# An antibody Fv against a Halodesulfovibrio helix-turn-helix domain-containing protein

Target sequence: MSVSVTLTVKDVSAALGVRVEVVRKLIRKGELRASNIGSAAKPMYRIRQAALEKFLDEREVLGTEG

Starting design, with heavy (HC) and light (LC) chains each numbered sequentially: VH: QVQLQESGPGLVKPSETLSLTCTVSGGSISSSNYAWGWIRQPPGKGLEWIGSILYSGTTYYNPSLKSRVTISVDTSKNQFSLKMNSMTAADTAVYYCARIFAPLDDSGRRTPGVILQYWGQGTLVTVSS VL: QSALTQPPSVSGAPGQRVAISCTGSSANIGKGSTAHWYQQLPRTAPKLLIYGNKIRRSGVPDRFSGSQSGTSASLVITGLQPEDEADYFCQSEDRSLGALVFGTGTKVTVL

Backbone model:
């Protein structure tokens, strides 16, 4: 079993060159899959690298507004 | 998977207008997360971003080229296009289209894009009499 | 500003390590702007290799690595293979221009 790389909101923010709040909005909208290891009031998001890759390569969201 | 294909004439006379089209398949051009861009590469030389367009019609242009460039989108045909006026020999290059990840900026507006994820195969455009 | 600066060429024997620098300014590398790297094999389109300074795109071998320090980025290839012979370009967003900028390009030769 290989260990997947896990990124924080800060890691993704730095990697994509966007502010952390932009990354949090992507997560809240369901556009970037993440696990919350904190509480609903104080989220601590963790993003697997595979989820980031899927977001970048497969974020064609035609049907989600229906 | 998303594929991009450039089409248009390979030869353009000096002072005339280049017109290229990029056809997108395997995905929709009508996506809020991406910009659609044109990049060129003179033979044996480096890459230059020409400009980008959002499916809404918003455009972004390289400041050095913006006076002679127009990029447009036709969402019904899943295509976007480049027109470049006043071509000279210095404009001879391979022209690529690309899908670009386009995050929101601090004001909530979509950017011209940052990561060129998928590229077309490129089309050589020669400017010659 | 214009292009990011890269050495025109680097070379190494199979199995060796080569490094490619990408030098910019505070407007285009660092301070919220990150470098991305593209590999261009002969007569082909560029392909995304590394994004966000250091994240390898799916399918890219782990002998490729990227980093950023100050206003410079670096691509390192360890265990150099003949198929790594290609042109390599860095790219970023220049925040002062609102434009995408590419590096001048580096030809990697495998001896």
């Amino acid at each position: 079993m290989s260990v997947s790389v896990t990124l924080t909101v800060k890691d993704v923010s730095a990697a994509l060159g966007v502010r952390v709040e932009v990354v949090r909005k992507l997560i809240r909208k369901g556009e970037l899959r993440a696990s919350n290891i904190g509480s609903a009031a104080k989220p601590m998001y963790r993003i697997r690298q595979a989820a980031l890759e899927k977001f970048l390569d497969e974020r064609e969201v035609l049907g989600t507004e229906g | 998977q998303v594929q991009l294909q450039e089409s248009g004439p390979g030869l353009v006379k000096p002072s005339e207008t280049l017109s290229l089209t990029c056809t997108v398949s395997g995905g929709s051009i009508s996506s809020s997360n991406y910009a659609w861009g044109w990049i060129r590469q003179p033979p044996g030389k480096g890459l230059e971003w020409i400009g980008s367009i959002l499916y809404s019609g918003t455009t972004y242009y390289n400041p050095s080229l913006k006076s002679r460039v127009t990029i447009s989108v036709d969402t019904s045909k899943n295509q976007f296009s480049l027109k470049m006026n006043s071509m000279t020999a210095a404009d001879t290059a391979v022209y690529y289209c690309a899908r670009i990840f386009a995050p929101l900026d601090d004001s909530g507006r979509r950017t011209p894009g940052v990561i060129l994820q998928y590229w077309g195969q490129g089309t050589l455009v020669t400017v010659s009499s | 500003q214009s292009a990011l600066t890269q050495p025109p060429s680097v070379s190494g024997a199979p199995g060796q390590r080569v490094a490619i620098s990408c030098t910019g300014s505070s407007a285009n590398i660092g301070k919220g702007s990150t470098a991305h790297w593209y590999q261009q094999l002969p007569r082909t389109a560029p392909k995304l290799l590394i994004y966000g300074n250091k994240i390898r795109r799916s399918g890219v071998p782990d002998r490729f690595s990227g980093s950023q320090s100050g206003t410079s980025a670096s691509l390192v290839i360890t265990g150099l293979q003949p198929e790594d012979e290609a042109d390599y370009f860095c790219q970023s967003e220049d925040r002062s221009l609102g434009a995408l900028v590419f590096g001048t390009g580096t030809k990697v030769t495998v001896l």

All structures and binding outcomes described here were computed, not measured.

## The light-chain loops

When LC S96G was modeled, the complex was essentially unaffected. Neither serine nor glycine at this CDR-L3 position made steady contact with the target, and the starting sequence remained the working design.

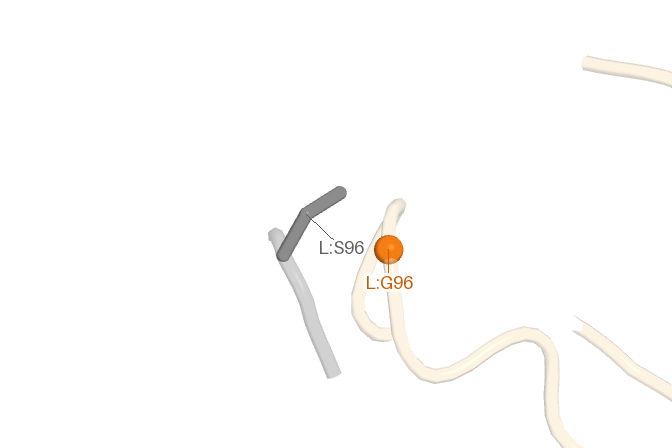
LC S96G, with no target residue near enough to draw; close-ups show old side chains in gray, new ones in orange and target residues in blue. Only one of the repeated predictions is pictured each time, with dashes for its possible hydrogen bonds; the text follows the consensus of the predictions, so the two can differ.

With LC G32I/I55L, binding was likely to be better. In CDR-L2, L55 kept the packing against target Q49 and also reached L7, a suitable nonpolar partner, while framework LC Y51 gained a hydrogen bond to Q49. In CDR-L1, G32 had grazed target G17, but I32 made no steady contact. The contacts pointed toward L55, although neither mutation was tested alone. Both entered the working design.

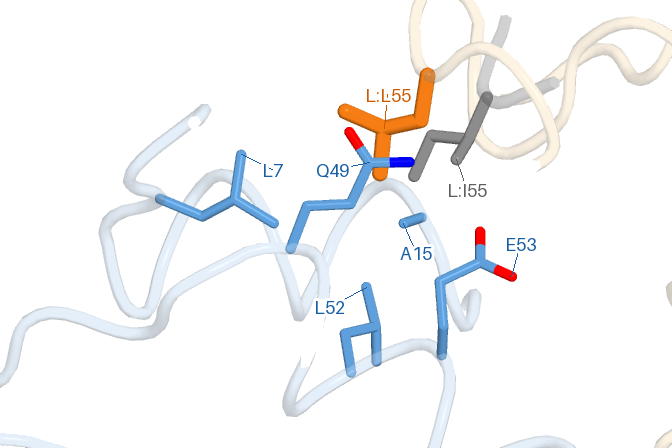
LC I55L with target L7, A15, Q49, L52 and E53.

Predicted binding, given LC G52N, dropped sharply. This CDR-L2 glycine had lightly touched target A15, and with asparagine the complex could not be placed reliably. The position may have had no room for a side chain, or needed a backbone shape that favors glycine. G52 was retained.

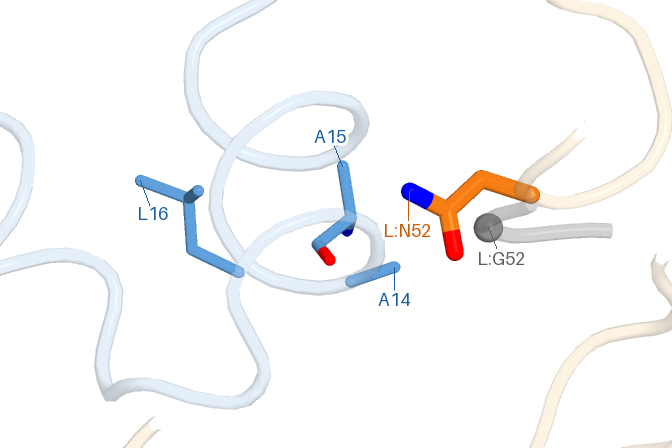
LC G52N with target A14, A15 and L16.

## Around target R59 and R19

With the working design as the baseline, HC N33D/LC T34S raised predicted affinity. In CDR-H1, N33 had hydrogen-bonded to target E58, whereas the negatively charged D33 packed against R59 and formed a salt bridge with it. Nearby HC S31 and Y34 gained hydrogen bonds to the R59 backbone.

LC S34 preserved threonine's hydrogen bond to the target A14 backbone, while LC L55 lost its packing on Q49. The tighter hold on R59 plausibly explained the gain, though the mutations were not separated. Both were carried forward.

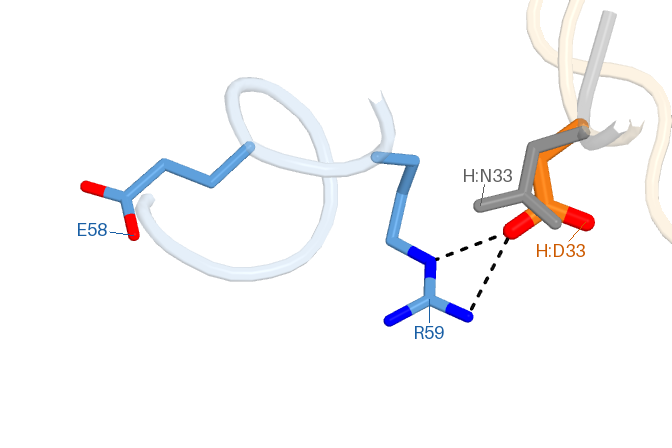
HC N33D with target E58 and R59.

Binding after LC K31D was predicted to be stronger. The CDR-L1 lysine had made no steady contact, but aspartate formed a salt bridge with target R19. The adjacent LC I32 now packed against target G17, V18 and R19, suggesting that the charge reversal drew the loop onto this surface. D31 joined the working design.

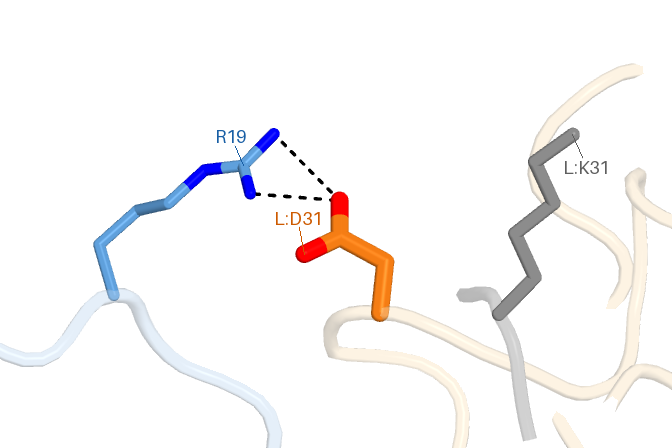
LC K31D with target R19.

## The heavy-chain contacts

HC S31Y/R99T was expected to weaken the complex. S31 had hydrogen-bonded to the target R59 backbone and packed on E60, while R99 in CDR-H3 had formed salt bridges with D57 and E60. Neither replacement kept steady contact: tyrosine was perhaps too bulky, and threonine was short and uncharged. New salt bridges from LC R57 to target E53 and D57 apparently did not compensate, and the candidate was set aside.

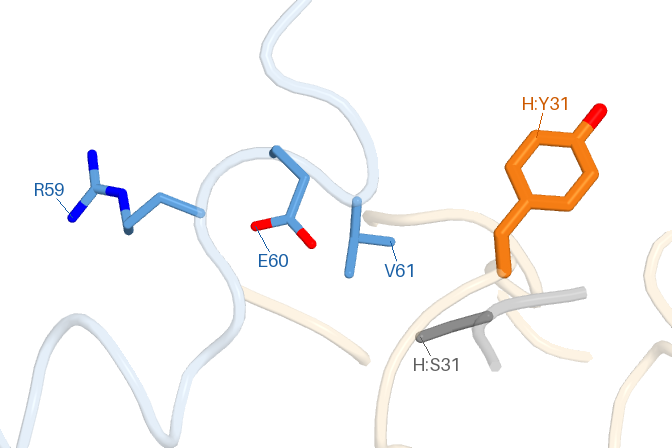
HC S31Y with target R59, E60 and V61.

When HC Y34I/LC K54R was modeled, the complex was about as stable as before. Y34 had hydrogen-bonded to the backbone of target L56, D57 and R59 and packed on R59 and E60. Isoleucine kept only the R59 packing, and HC R99 lost its salt bridge to D57.

CDR-H1 found other contacts, including a backbone hydrogen bond between HC S32 and target R59, which may have offset the losses. LC R54 preserved lysine's salt bridge to target D11. The working design was unchanged.

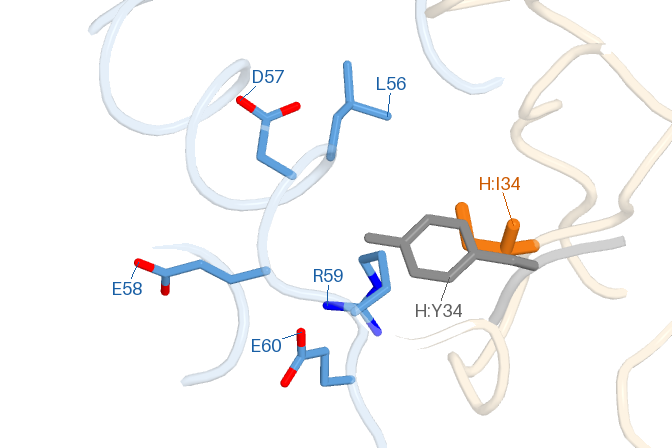
HC Y34I with target L56, D57, E58, R59 and E60.

With HC F101G/D106G, binding was likely to be far poorer. In CDR-H3, F101 had packed against the hydrophobic patch of target L16, F55 and L56, and D106 had lain against R19 and V22. Without these side chains, no dependable binding arrangement emerged. Lost packing and a more flexible loop could both have contributed, and neither mutation was kept.

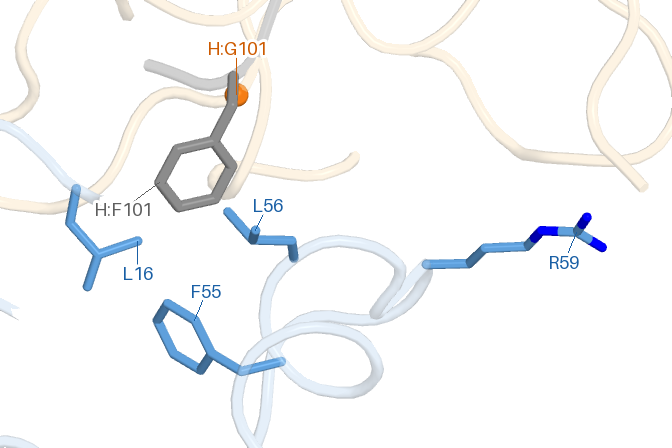
HC F101G with target L16, F55, L56 and R59.

Predicted binding, given HC G27S/F101Q, fell steeply, and the model could not settle on a complex. G27 in CDR-H1 had only brushed target E60, so the likelier cause was the exchange of an aromatic ring for a polar amide at the hydrophobic patch. The working design stood.

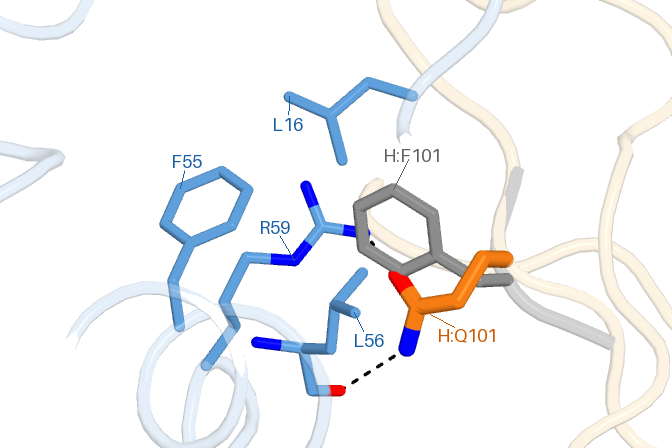
HC F101Q with target L16, F55, L56 and R59.

## CDR-L2 beside target A14 and A15

Against the working design, HC G26R/LC G52P greatly lowered predicted affinity and left the binding arrangement uncertain. HC G26 had made slight contact with target E60 and G63, and LC G52 with A14 and A15. Proline adds bulk and restricts the backbone, so the result fitted a need for glycine at LC 52, although the arginine may have contributed. Neither was adopted.

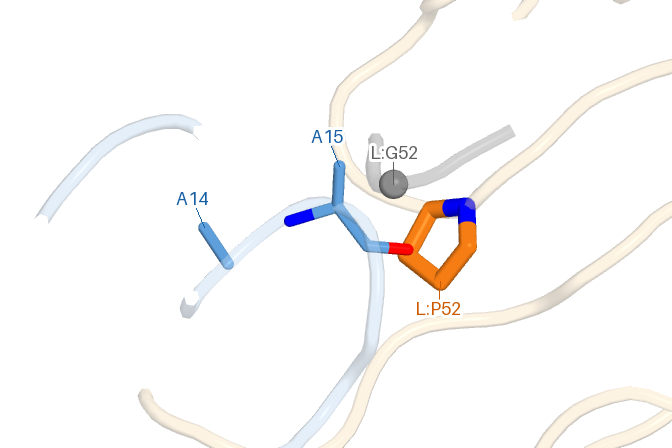
LC G52P with target A14 and A15.

Binding after LC G52R/S58R was predicted to be much weaker, again without a reliable placement. LC S58 had only skimmed target E53, and any attraction between arginine and that glutamate did not rescue the candidate. Since asparagine alone at LC 52 had been disruptive, the still larger arginine there was the likelier cause. The pair was discarded.

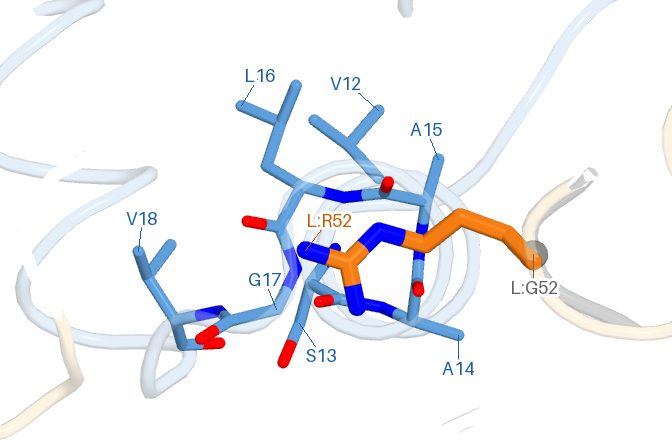
LC G52R, laid onto the earlier design's pose, with target V12 through V18.

## CDR-H1, CDR-H3 and neighboring contacts

HC S28I/F101S was expected to weaken the complex greatly. Position 28 grazed target E60 with either side chain. S101, however, kept only a faint contact with target L56 where phenylalanine had covered L16, F55 and L56. HC R99 gained a hydrogen bond to the L56 backbone, but this seemed a poor substitute for the nonpolar packing. The candidate was not retained.

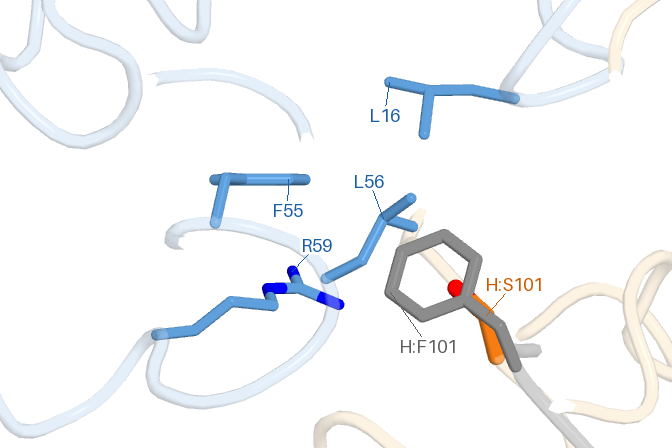
HC F101S with target L16, F55, L56 and R59.

When HC Y34F/V114T was modeled, the complex was strongly destabilized. Lacking the hydroxyl, F34 made none of tyrosine's hydrogen bonds and packed only on target L56. In CDR-H3, V114 had packed on target L16 and G17, which the more polar threonine scarcely reached. Either loss could have mattered, and both original residues stayed.

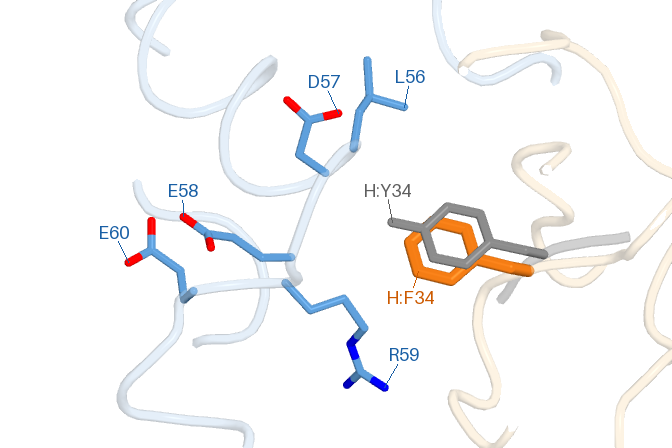
HC Y34F with target L56, D57, E58, R59 and E60.

With HC D105E/Y118N, binding was likely to be comparable. In CDR-H3, position 105 traded a marginal contact with target V22 for one with G17, and N118 lost tyrosine's hydrogen bond to D57. LC D31 also lost its salt bridge to target R19. Possibly in compensation, HC Q117 packed on target L56 and LC R57 formed salt bridges with E53 and D57. The working design was kept.

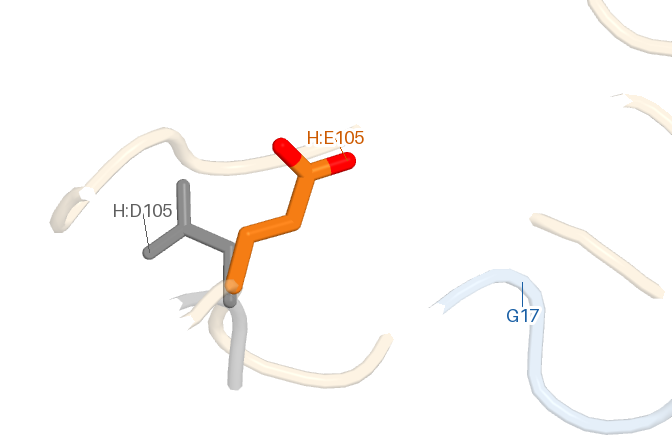
HC D105E with target G17.

Predicted binding, given HC Y34F/LC D31H, dropped sharply. F34 again made no hydrogen bonds, this time packing on target D57. The largely neutral H31 lost the salt bridge to target R19, and LC I32 came away from G17, V18 and R19. Two regions thus loosened together, and the candidate was set aside. Because the Y34I candidate had held level without a hydroxyl, losing that group was probably not the whole explanation.

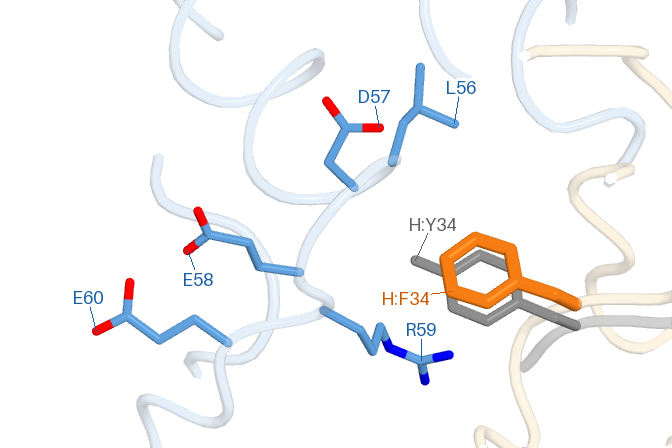
HC Y34F with target L56, D57, E58, R59 and E60.

## What the target wants from a binder

The best design carried HC N33D and LC K31D/G32I/T34S/I55L. It was predicted to bind far better than the start, with a confidently modeled interface.

Final sequence: VH: QVQLQESGPGLVKPSETLSLTCTVSGGSISSSDYAWGWIRQPPGKGLEWIGSILYSGTTYYNPSLKSRVTISVDTSKNQFSLKMNSMTAADTAVYYCARIFAPLDDSGRRTPGVILQYWGQGTLVTVSS VL: QSALTQPPSVSGAPGQRVAISCTGSSANIGDISSAHWYQQLPRTAPKLLIYGNKLRRSGVPDRFSGSQSGTSASLVITGLQPEDEADYFCQSEDRSLGALVFGTGTKVTVL

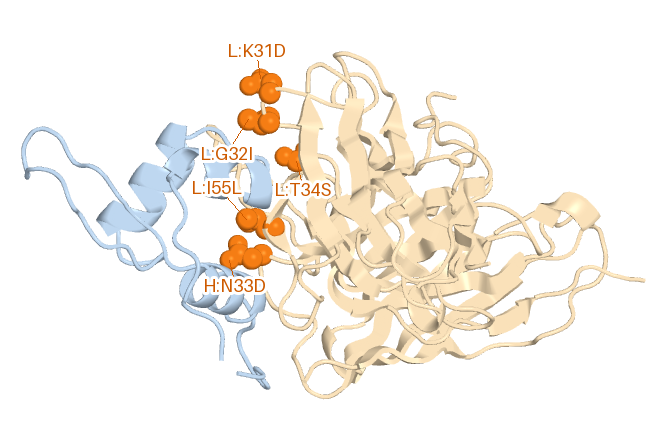
The final complex, with the target pale blue, the binder pale orange and side chains that differ from the start as orange spheres.

The predictions favored a large hydrophobic side chain at HC 101, covering target L16, F55 and L56. Nonpolar HC V114, LC I32 and LC L55 added packing on target L16/G17, G17–R19 and L7, respectively, while LC Y51 lay against A15, L52, E53 and L56.

Around this packing, they favored complementary charges: aspartate at HC 33 for target R59, aspartate at LC 31 for R19, arginine at HC 99 for D57 and E60, and lysine or arginine at LC 54 for D11. Hydroxyl-bearing HC S31, HC Y34 and LC S34 suited the exposed target backbone, although isoleucine at HC 34 was tolerated in one pairing.

The clearest changes to avoid were replacing LC G52 and putting a small or polar residue at HC 101. The predictions also disfavored both candidates with phenylalanine at HC 34. Only the LC 52 warning was supported by a single mutation; the others rested on pairs.